Engineer: The target is a RidA family protein from a Myxococcales bacterium, possibly just one domain of it. Its site combines a helical face with neighbouring loops, and our binder is an 81-residue minibinder.

Target sequence: MSKFAVVSTDVPAPIGPYSAAIATTGARTIYVSGQIAINPATQVFEDGDVASQTHMVMRNLGAVLRAGGATYSDLVKVTVYLRDMADFPAVNAIYGTYLSQPFPARATVQAAGLPRAAAVEIDGIAVVDA

Starting binder: SPEEEKKFLDNLFKFFGKIEMLLEEAAYAGDKKLFKKIYEEHKKEMEEKFGKPEETSEEIQPYYEKLLEMLDDTYKNYMSR

Modelled complex:
Amino acid sequence: MSKFAVVSTDVPAPIGPYSAAIATTGARTIYVSGQIAINPATQVFEDGDVASQTHMVMRNLGAVLRAGGATYSDLVKVTVYLRDMADFPAVNAIYGTYLSQPFPARATVQAAGLPRAAAVEIDGIAVVDA
Amino acid sequence: SPEEEKKFLDNLFKFFGKIEMLLEEAAYAGDKKLFKKIYEEHKKEMEEKFGKPEETSEEIQPYYEKLLEMLDDTYKNYMSR
């Protein structure tokens, strides 16, 4: 196993689909560029509601991971960029349904602007054994 | 229909997001009693409003199962402290 959740009662409990930290022993690191809701088949930004954009972003993230020889379960770190922090509960719920324990370490921030005025952008780091 | 399934999922995600926000507020307040109450009452309400996962369509069910798993994980992470 190349990915381990760091657990301690001396740190705040994770409330949501994230770990306080991830430790890794894997040999190969994959840095995934921030994904927005561009439909890969059409190359068109899908300016839908935040839920639709989040699903597209997560699917794009998964596709990049697979192309790199990884899956969602290999994610160790994620950054979520929101246009509006009010969208966090919905984005968080959808995001979590694509992942499994142990969840990646994560930060979520409201950005002053995102490409294409996207509602959400997500990047990540994955680690695999080969 | 696809439209009905999307609306169901959107409502389910919104409901779940509300639960996690309330749980986070209780956790930041250090209020274990309130945290447990929110978890128990809203998990029950989710089943009343949306049914059980196996009662939903093949499109909806995997998302619903994941949301319940996430909720249980959150509860265990906090209440084990």

How do the two meet?

Analyst: Structures and outcomes here are all computed, with nothing measured in an assay. Binder F13, F16, Y63 and L67 cover the helical face around target H55, A93 and T97. Binder E24, A27, F35, T74 and Y78 surround I15 in a target loop.

Engineer: Would D10E, in the binder's first helix, help or hurt the interaction?

Analyst: It is predicted to hurt. Both acids sit near the like charge of target D49, and the variant loses the salt bridge from binder K6 to D49. The longer acid may disturb that pairing.

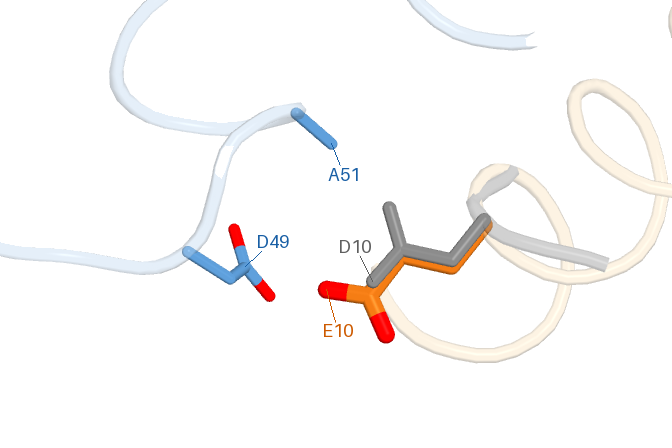
D10E beside target D49 and A51, with the old side chain gray, the new one orange and target residues blue. Each close-up shows one of several predicted models, with close polar atoms joined by dashes; a bond that most other predictions lack is treated as absent in the text.

Engineer: Is K66S/N77M, in the third helix, favourable or unfavourable?

Analyst: Strongly unfavourable, with no reliable bound structure predicted. Binder K66 originally lies against target T97 and hydrogen-bonds to S100 and the L99 backbone, while binder N77 touches target P14. Serine is probably too short for lysine's role, but either replacement could be responsible.

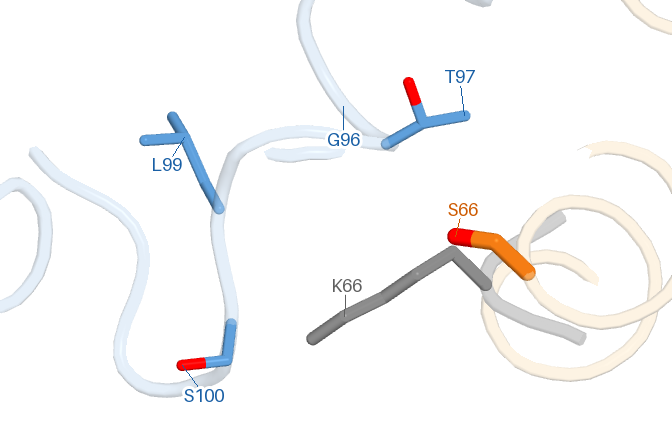
K66S with target G96, T97, L99 and S100.

Engineer: Does F16L/N77Y leave binding better or worse?

Analyst: Far worse in the prediction, again without a trustworthy placement. Binder F16 normally rests on target A93, and N77 on target P14. Losing one ring or accommodating the other might be the problem; the pair cannot tell us which.

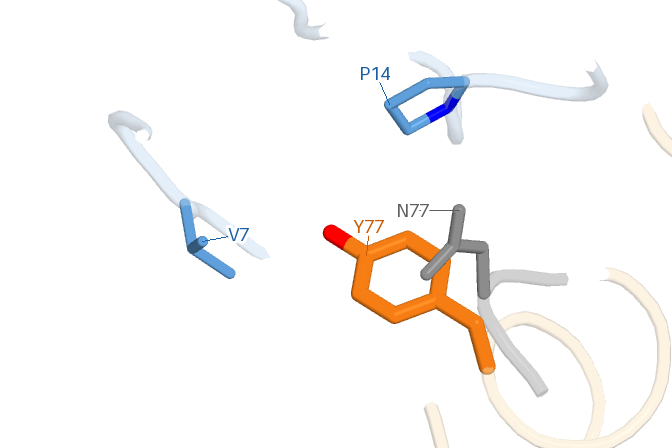
N77Y with target V7 and P14.

Engineer: Would Y78Q help or hurt?

Analyst: It is expected to hurt. The binder's tyrosine lies against target I15, whereas glutamine only grazes A13 and I15. A flexible polar side chain probably covers isoleucine less well than a ring.

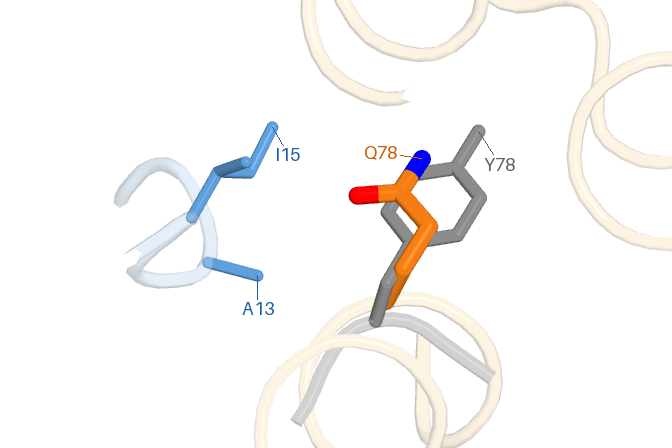
Y78Q with target A13 and I15.

Engineer: Is K14E/Y63F favourable?

Analyst: Yes, it is predicted to be favourable and becomes the best design so far. Binder position 14 has no persistent target contact with either charge. At binder 63, phenylalanine keeps tyrosine's contacts with target H55, T97 and Y98. Dropping the hydroxyl may suit that patch, but neither replacement can take the credit alone.

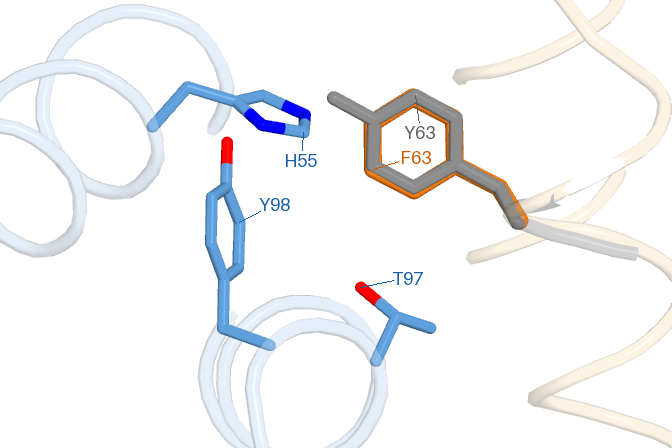
Y63F with target H55, T97 and Y98.

Engineer: Against that design, is F13A better or worse?

Analyst: Worse, as modelled. The binder's ring spans target H55, A93, I94 and T97, while alanine merely brushes P89, A90, A93 and I94. Binder F63 also loses target H55 and Y98, suggesting that the two rings support each other.

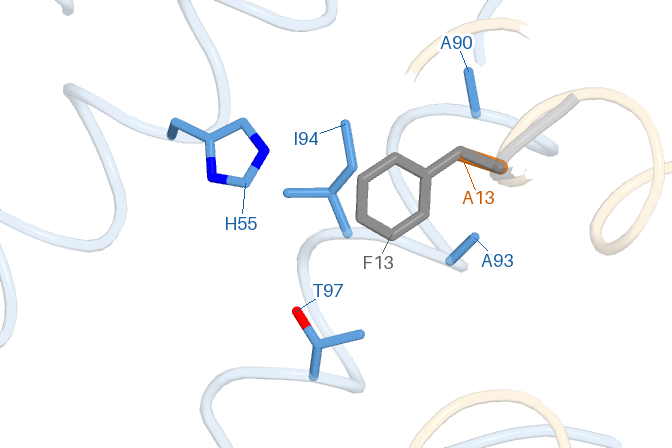
F13A with target H55, A90, A93, I94 and T97.

Engineer: Would Y28W, in the first helix, help or hurt?

Analyst: Neither, really, in the prediction, so Y28 stays. The tyrosine only skims target Y18, and tryptophan finds no lasting contact, so there seems little to lose. Binder F13 slips off target T97 without evident cost.

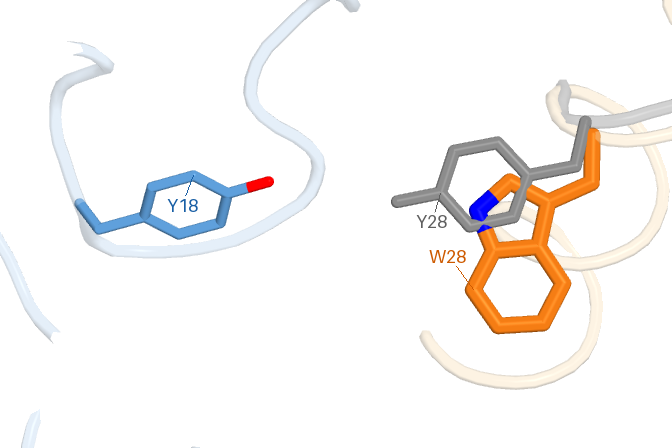
Y28W with target Y18.

Engineer: Is R81Y, at the binder's tail, favourable or unfavourable?

Analyst: Neither; predicted binding looks unchanged, and R81 stays. Both side chains lie against target T9 and A13. Tyrosine adds contact with target S8 and trades a hydrogen bond to the V11 backbone for one to the S8 backbone, apparently an even exchange.

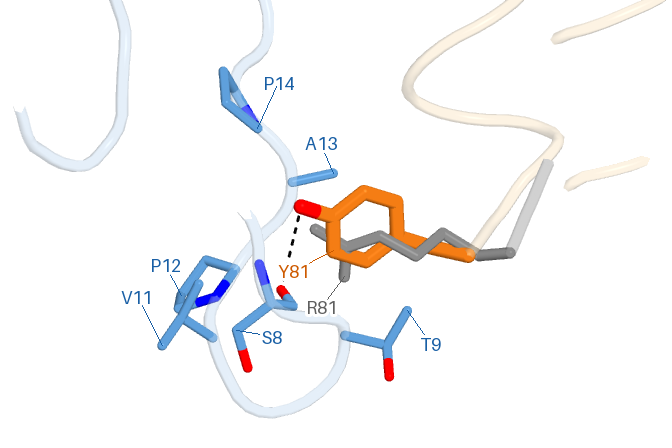
R81Y with target S8, T9, V11, P12, A13 and P14.

Engineer: Does K6S/T74I bind better or worse?

Analyst: Worse, by prediction. Serine gives up the salt bridge to target D49. Isoleucine keeps threonine's contact with target I15 and adds G16, while binder F13 loses target T97. The missing charge pair is a plausible cause, though it isn't isolated.

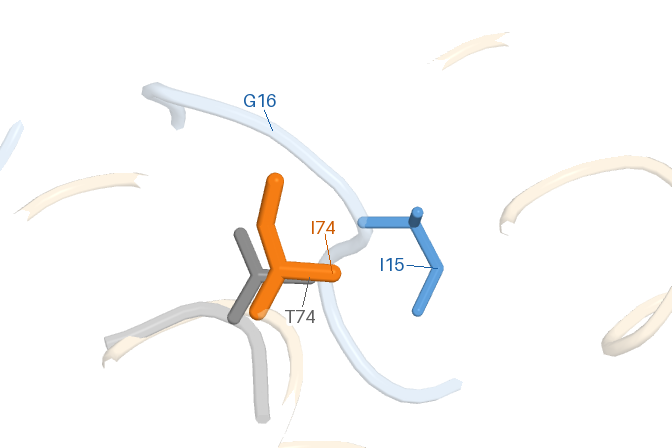
T74I with target I15 and G16.

Engineer: Would T74M alone help or hurt?

Analyst: Neither, computationally, so T74 stays. Methionine also reaches target G16 as well as I15, and binder F13 again loses target T97. Those shifts can evidently be tolerated, which casts more suspicion on K6S in the previous variant.

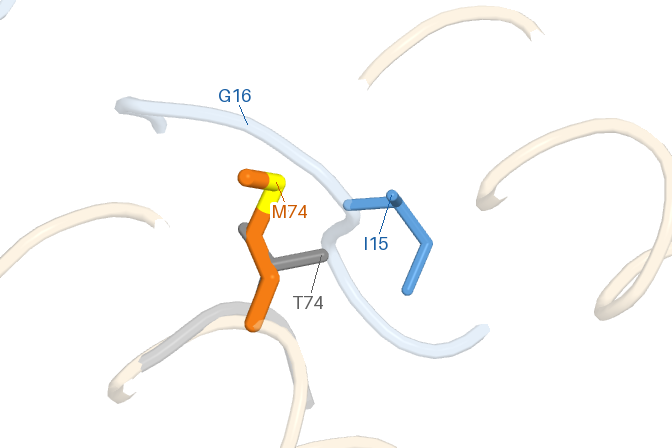
T74M with target I15 and G16.

Engineer: Is A27M favourable or unfavourable?

Analyst: Unfavourable, as computed. Both alanine and methionine touch target I15 from the first helix, so the contacts don't explain it. There may be little room among the binder side chains gathered there.

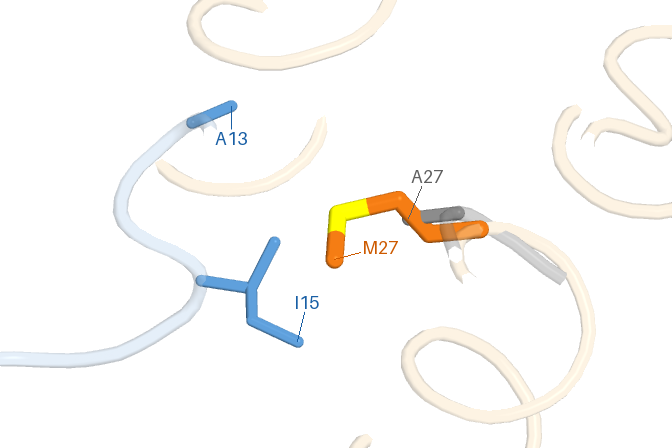
A27M with target A13 and I15.

Engineer: Is F63T better or worse than the best design so far?

Analyst: Predicted binding is worse. The ring's contacts with target H55, T97 and Y98 shrink to a faint touch on T97, and binder M21 loses target P89. Threonine seems too small to span the patch.

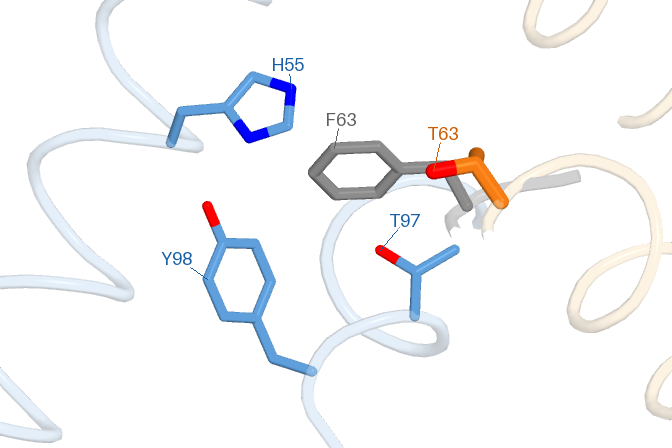
F63T with target H55, T97 and Y98.

Engineer: Would K6R help or hurt?

Analyst: It is expected to hurt, although arginine keeps lysine's salt bridge to target D49. The contacts offer no explanation, but positive charge alone appears insufficient.

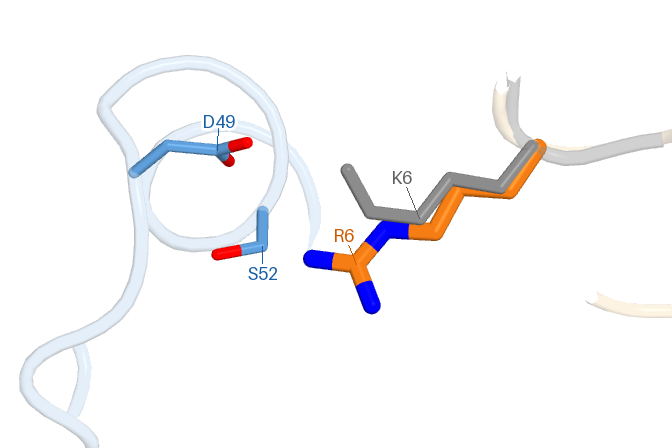
K6R with target D49 and S52.

Engineer: Is L23F/F63W favourable?

Analyst: No, the prediction is unfavourable. Binder 23 goes from no stable contact to grazing target I15, and tryptophan retains target H55, T97 and Y98. Binder Y78 gains target A13, but K66 loses its hydrogen bond to target S100, L67 loses target A93, and M70 loses target P17. Added bulk at either position may shift the third helix.

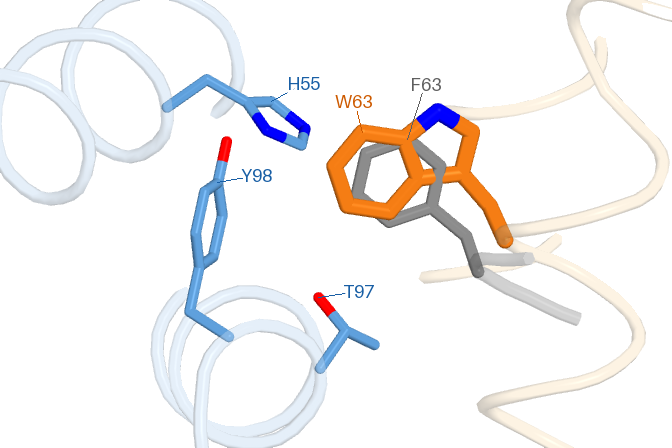
F63W with target H55, T97 and Y98.

Engineer: Does N77L leave binding better or worse?

Analyst: Better, as modelled, and it is carried forward. Asparagine by now only brushes target A13 and P14, whereas leucine settles against P14. A nonpolar side chain on the proline ring seems to outweigh losing binder D73's hydrogen bond to target Q101 and F13's contact with target T97. The earlier losses with methionine and tyrosine here could reflect their shapes or their partner replacements.

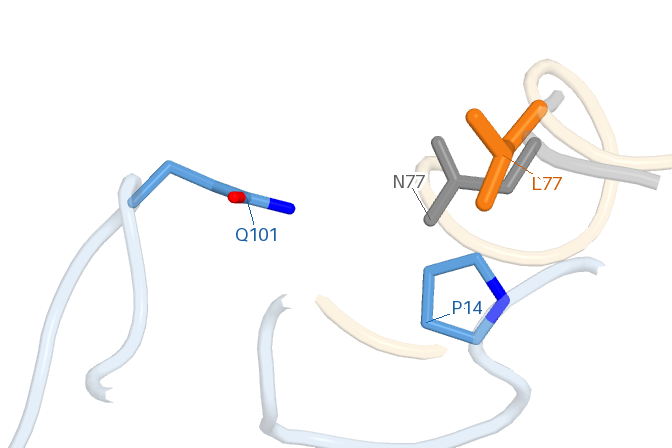
N77L with target P14 and Q101.

Engineer: Would E20L, in the first helix, help or hurt?

Analyst: It is predicted to help and is kept. Glutamate hydrogen-bonds to target N92, while leucine instead lies against target G16. Glycine leaves the loop backbone accessible, and covering it with a nonpolar group may be worth more than holding a charge at the interface.

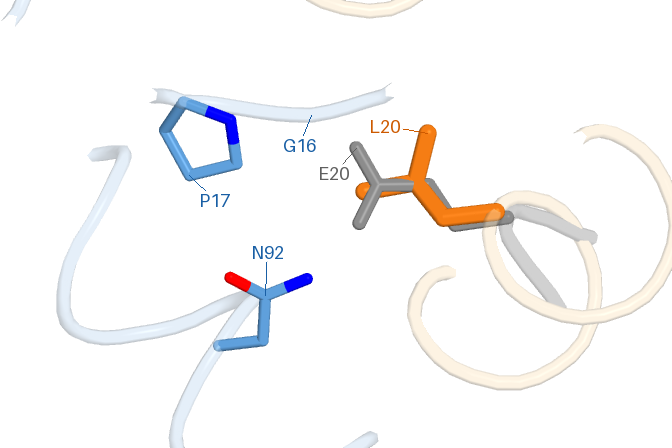
E20L with target G16, P17 and N92.

Engineer: Which design comes out best overall?

Analyst: The one carrying K14E/E20L/Y63F/N77L. Its predicted binding is far better than the starting design's, and its interface is modelled with confidence.

Final binder: SPEEEKKFLDNLFEFFGKILMLLEEAAYAGDKKLFKKIYEEHKKEMEEKFGKPEETSEEIQPFYEKLLEMLDDTYKLYMSR

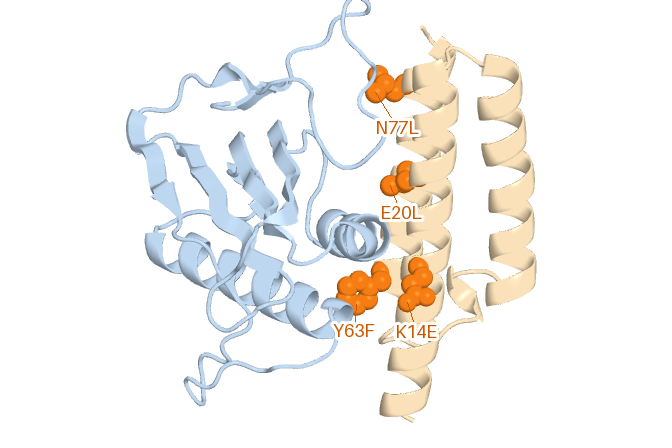
The whole final complex, with the target pale blue, the binder pale orange and side chains that differ from the start as orange spheres.

Engineer: What does this target want from a binder?

Analyst: On the helical face, the predictions favour aromatic rings at binder 13 and 63, covering target H55, A93, I94, T97 and Y98, with phenylalanine at both in the best design. Along the target loop, they favour leucine at binder 77 for P14 and at 20 for G16, with a small A27 and an aromatic Y78 against I15. They also favour lysine at binder 6 for target D49. Binder F16 and K66 are sensible to keep, though each is only changed within a pair.

The predictions argue against shrinking those rings, enlarging binder 27, lengthening the acid at 10, or substituting arginine at 6, and they suggest caution with extra bulk at 23 and 63 together. Binder 28, 74 and 81 tolerate some change, but with no predicted gain.